# Pairing a minibinder with the strand edge of an AsnC family regulator

The edge of a β-sheet poses two chemical problems at once: its backbone needs hydrogen-bond partners, and the greasy and charged side chains around it need compatible neighbors. Our target, a bacterial AsnC family transcriptional regulator, presents such an edge beside a helix. No experiments were done, so all structures and binding effects here are model predictions.

Target sequence: MELDAIDIKILRILQTEGRIRSIELAERVGLSPTPCARRVKMLEDEGVITGYAARVDQTKLGYMINIFVSVELEKQASENLKQFEEEIDKFEEVVECYLMTGSQDFLLKVVATDLMAFEKFLQEKLTRIPTIRAVRSRFALRSIVERNALPSPQRPSKK

Starting minibinder: EDLLNKVKLLKKDESVDEILDKIVDYYKEKFKEYEKENKDIEIKLTPDGDIEKLEIEFKIKNGKKRDLRKIFEDLQNVLEIWRYLYKKKKKQ

The binder's second strand pairs with target residues V135 to F139, while its third helix lies against the target's L115 to Q123 and reaches R142. Each step edits the best design so far, called the parent sequence.

## Step 1: D67->P/L75->K

The binder's loop residue D67 grazes target Q123, and its helix residue L75 grazes target L115. Predicted affinity after these edits is sharply reduced.

No reliable bound structure emerges. Lysine may put a charge in greasy surroundings, or proline may distort the approach to the helix; the pair cannot separate these causes.

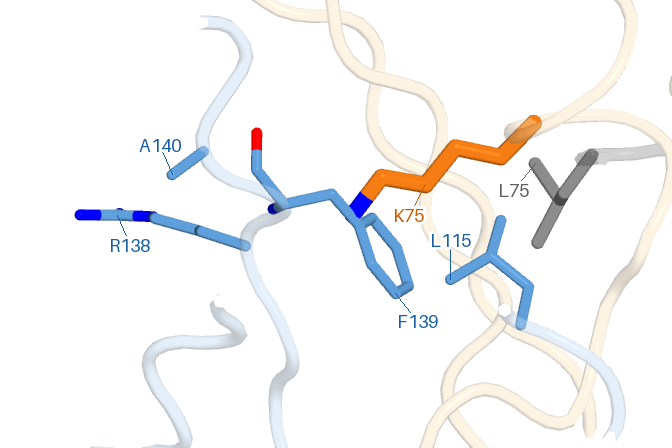
L75->K laid onto the parent's pose near target L115 and F139, with the old side chain gray, the new one orange and target residues blue. These views use one predicted model apiece and draw its polar contacts as dashes; the text goes by what most predictions agree on, which may be fewer bonds.

## Step 2: N62->W/F72->N

Binder N62, in the loop after the strand, shares a backbone hydrogen bond with target R133. On the helix, binder F72 rests against target L115, F118, E119 and L122. The edited form is predicted to grip the target far less tightly.

The model cannot place it with confidence. A small amide is a poor substitute for a ring on this largely hydrophobic patch, though the bulky tryptophan could also be responsible.

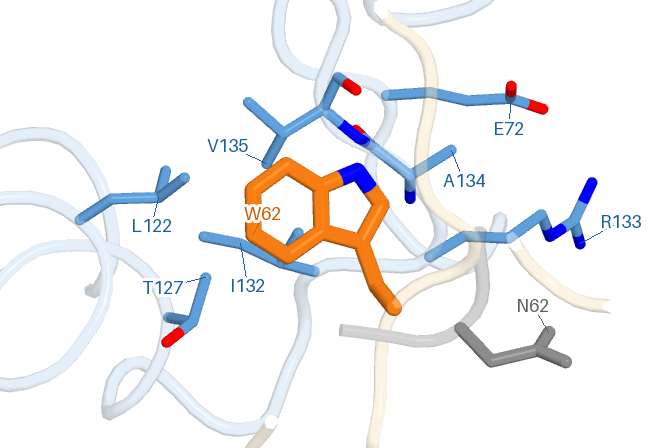
N62->W laid onto the parent's pose near target T127, I132 and R133.

## Step 3: K59->I

K59, on the binder's strand, lies against target R136, bringing two positive charges together. This edit is likely a setback for binding.

Isoleucine still touches R136, and binder I60 gains contact with target V135. The contacts do not explain the loss, but removing the like charge is evidently not enough.

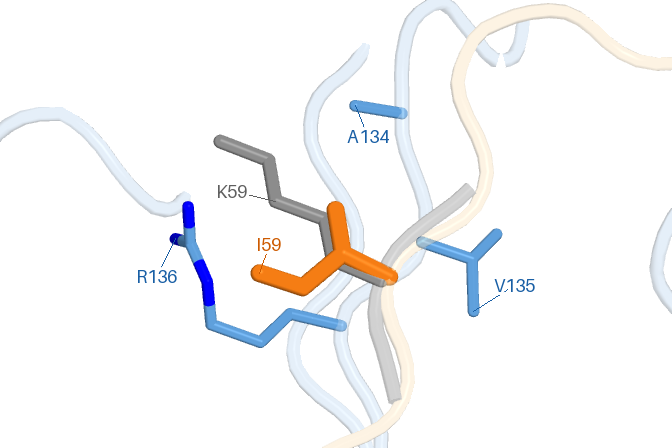
K59->I beside target A134, V135 and R136.

## Step 4: L54->F/L79->G

Binder loop residue L54 brushes target L141, while helix residue L79 brushes target I65, L115 and L141. Computed binding strength for this variant seems far lower than for the parent sequence.

Its placement is uncertain. Glycine removes a hydrophobic side chain and tends to destabilize helices, and phenylalanine may crowd the loop. Either could be the cause.

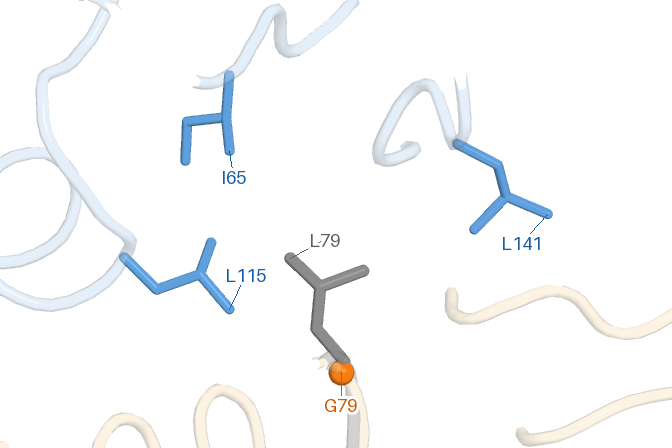
L79->G near target I65, L115 and L141.

## Step 5: I60->Q

The binder's I60 pairs through its backbone with target V135. Probably, the edit leaves the design binding about as tightly as before, by prediction.

Glutamine keeps that bond, which may explain the tolerance. Elsewhere, binder L79 settles against target I65, binder D67 approaches the like-charged target E119, and binder I56 loses its backbone bond to target F139. The edit is not kept.

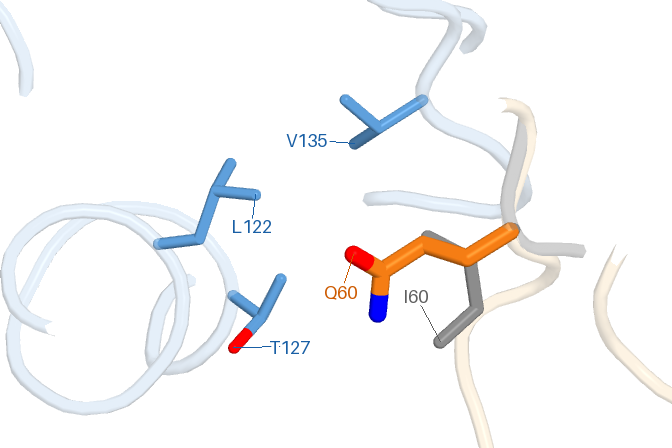
I60->Q near target L122, T127 and V135.

## Step 6: K59->R/R83->E

Binder K59 sits against target R136, and R83, on the binder's helix, only skims target M64 and I65. Predicted affinity after the two edits is reduced.

There is no trustworthy complex to inspect. Arginine preserves the like-charge pairing at 59, while glutamate reverses the charge at 83 and cannot donate hydrogen bonds from its charged side chain. Their separate effects are unknown.

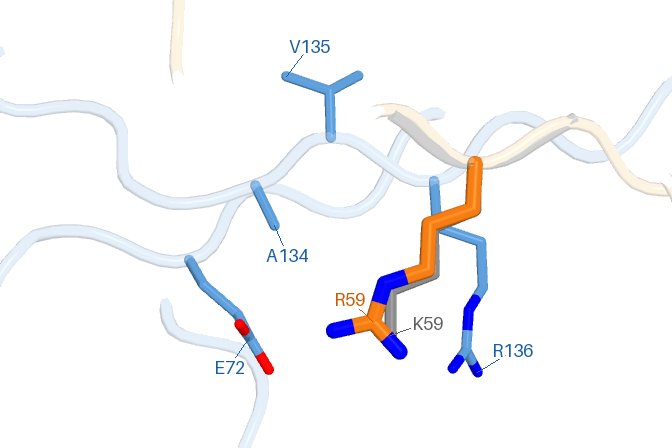
K59->R near target A134, V135 and R136.

## Step 7: F58->M

F58, on the binder's strand, makes a backbone hydrogen bond with target S137 and leans on target F139. The methionine form is predicted to grip the target less tightly.

The backbone bond survives, but the F139 contact disappears, as does packing between binder W82 and target R142. A flexible chain probably covers the target's ring less well than a second flat ring does.

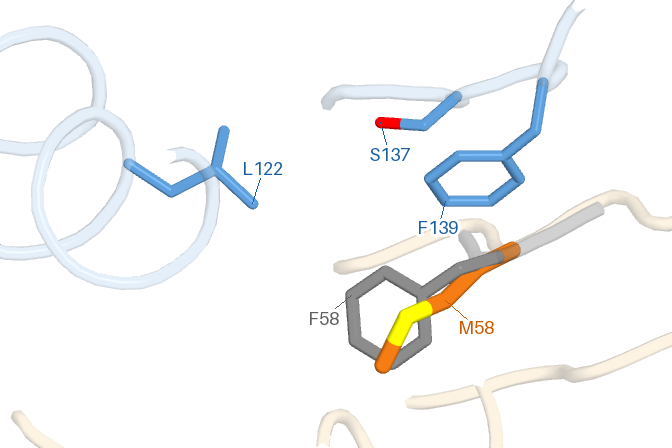
F58->M near target L122, S137 and F139.

## Step 8: N62->Q/K65->Y

In the binder's loop, N62 holds its backbone bond to target R133 and K65 just reaches target Q123. For predicted binding, this pair is likely a wash.

Q62 keeps the bond, adds one to the backbone of target T127, and packs against target I132 and R133. Binder Y65 rests on T127. However, binder R66 and L68 both let go of Q123, so gains and losses may cancel. The parent sequence stays.

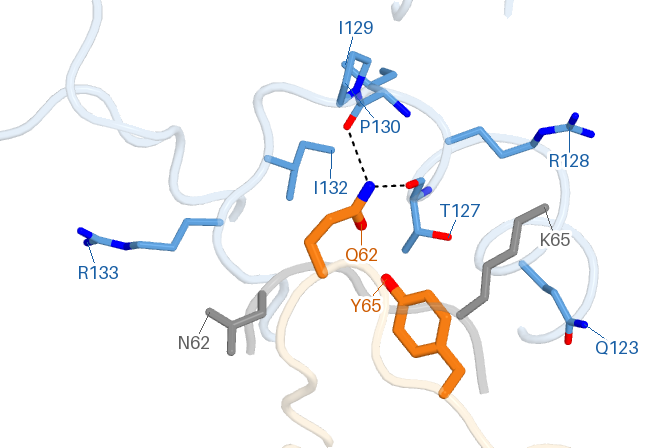
N62->Q/K65->Y near target Q123, T127, I132 and R133.

## Step 9: N62->V

Binder N62 contributes only its backbone bond to target R133. Modelled binding strength for the valine variant seems higher than for the parent sequence.

Valine retains the bond and nestles against target T127 and R133. A compact, nonpolar side chain plausibly suits threonine's methyl group and arginine's hydrocarbon stem, and it adds this packing with the Q123 contacts intact. This variant becomes the parent sequence.

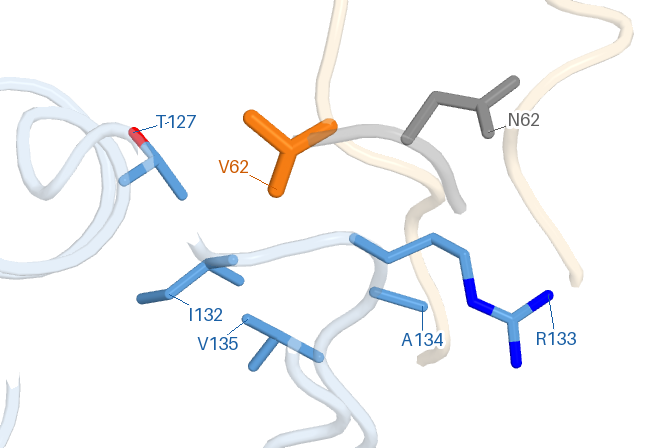
N62->V near target T127, I132 and R133.

## Step 10: V62->L/W82->F

Binder V62 packs against target T127 and R133, and W82, on the helix, covers target L141 and R142. Probably, these edits leave the modelled binder holding on about as tightly.

L62 keeps the backbone bond but shifts its packing to target I132 and V135, while the smaller F82 only grazes L141. Binder R83 gains hydrogen bonds to the backbone of target A140 and L141, binder K65 meets target Q123, and binder F72 leaves target F139. This looks like an even trade, and neither edit is kept.

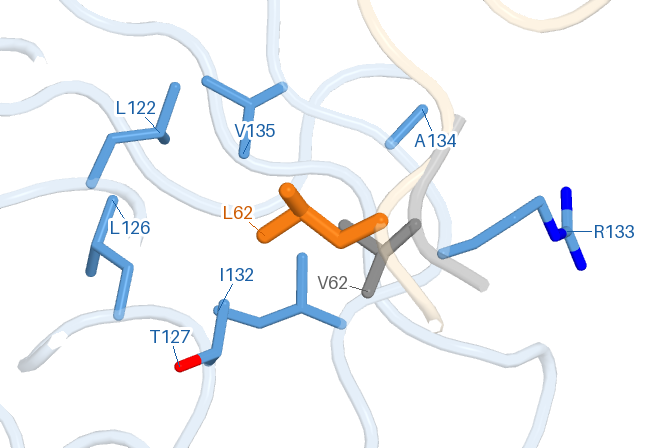
V62->L near target T127, I132, R133 and V135.

## Step 11: N38->D/L75->M

Binder loop residue N38 has no lasting contact with the target, whereas L75 now rests on target F139. Predicted affinity after these edits is essentially unchanged.

D38 makes no lasting contact either. M75 only brushes target L115, and neither it nor binder F72 packs on F139. Methionine may be tolerated because it keeps the helix face hydrophobic. The parent sequence stands.

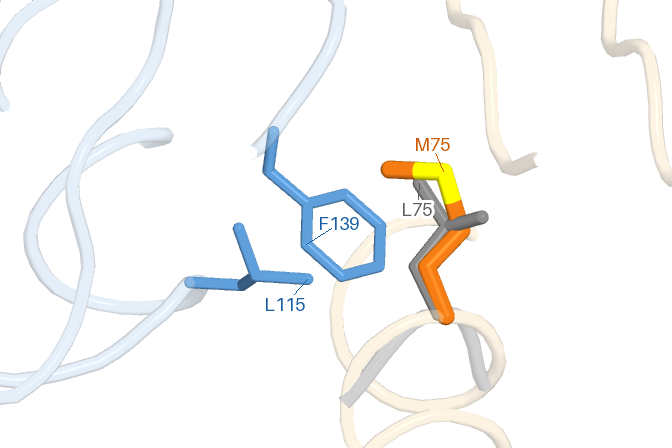
L75->M near target L115 and F139.

## Step 12: I56->M/I60->M

On the binder's strand, I56 touches target F139 and I60 pairs with the backbone of target V135. The double-methionine form is expected to grip the target more tightly.

Both interactions persist, and M60 adds side-chain packing on V135, although binder E57 stops packing on target R136. Longer, unbranched hydrophobic chains may fit the surface better, but neither edit can take sole credit. Both are carried forward.

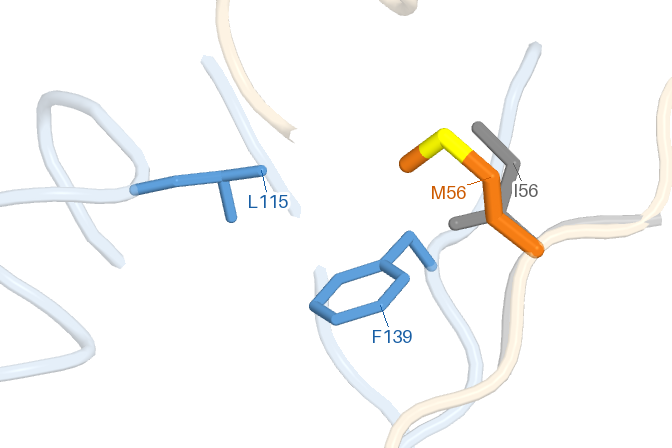
I56->M near target L115 and F139.

## Step 13: V62->Y/Q76->E

Binder V62 now touches target T127, I132 and R133. On the helix, binder Q76 packs against target L115 and M116 and hydrogen-bonds to the L115 backbone. This pair is likely a major setback for predicted binding.

Y62 keeps valine's contacts and adds a hydrogen bond to the T127 backbone, and binder R69 reaches M116. E76 retains only its packing on L115. Swapping a neutral amide for a partly buried charge, and losing the backbone bond, could be costly. Still, both designs with a large ring at 62 fare badly, so tyrosine is not cleared.

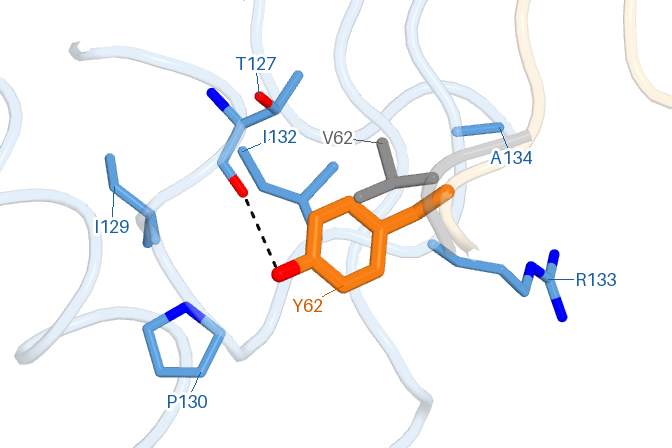
V62->Y near target T127, I132 and R133.

## Step 14: K59->W/F72->I

Binder K59 lies on target R136, and binder F72 spans target L115, F118, E119, L122 and F139. Computed binding strength for this variant seems lower than for the parent sequence.

W59 touches both R136 and target A134, which binder V62 also reaches. I72 picks up target M116 but abandons F118, L122 and F139, while binder L68 loses target E119 and Q123. Isoleucine probably cannot fill the ring's space, although tryptophan's effect is not isolated.

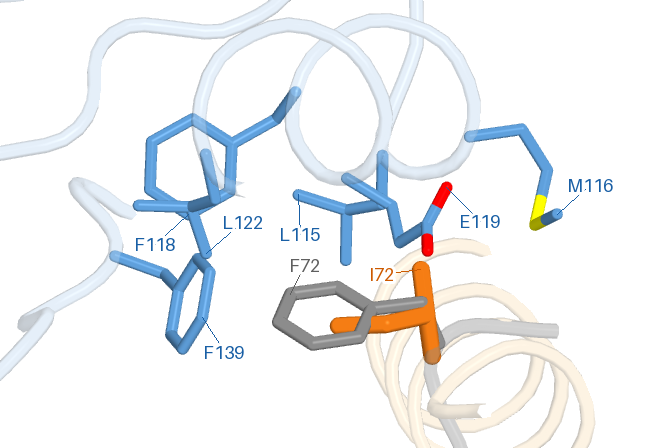
F72->I near target L115, F118, L122 and F139.

## Step 15: K59->Y/K61->L

On the binder's strand, K59 rests against target R136 and K61 skims target R133 and A134. Probably, these edits leave the design binding more tightly, as modelled.

Y59 packs on A134 and R136, while L61 remains a glancing contact. Two positive charges leave an arginine-rich edge, and a ring can lie favorably against arginine. Yet isoleucine at 59 hurt, and tryptophan made similar contacts in a weaker design, so the gain belongs to the pair. Both edits are kept.

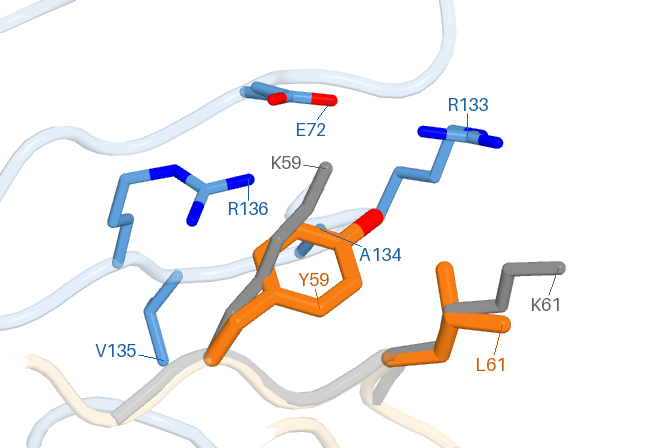
K59->Y/K61->L near target R133, A134 and R136.

## The resulting design

The best design carries I56->M/K59->Y/I60->M/K61->L/N62->V. It is predicted to bind far better than the start, with a confidently modelled interface.

Final sequence: EDLLNKVKLLKKDESVDEILDKIVDYYKEKFKEYEKENKDIEIKLTPDGDIEKLEMEFYMLVGKKRDLRKIFEDLQNVLEIWRYLYKKKKKQ

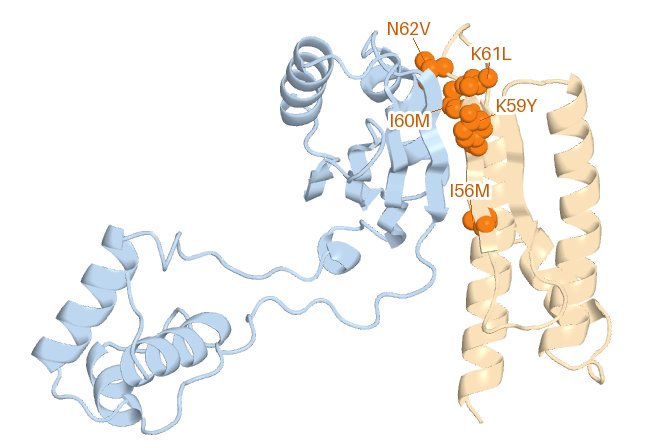
The whole final complex, with the target pale blue, the binder pale orange and side chains that differ from the start as orange spheres.

## What this target wants

The predictions favor a strand whose backbone pairs with target R133, V135 and S137. Along it, binder E57 supplies salt bridges to target R136 and R138, and phenylalanine at 58 covers target F139. Compact valine suits binder position 62. Methionines at 56 and 60 are favored together, as are tyrosine at 59 and leucine at 61.

On the binder's helix, the favored designs keep F72 in the patch formed by target L115, F118, L122 and F139, hydrophobic residues at 75 and 79, and a neutral amide at 76 for the L115 backbone. Binder W82 and Y86 meet target R142, though phenylalanine at 82 is tolerated in one pair.

Single edits argue against methionine at binder position 58 and isoleucine at 59. With less certainty, because they come in pairs, the predictions also disfavor smaller residues at 72, charges at 75 or 76, glycine at 79 and large rings at 62.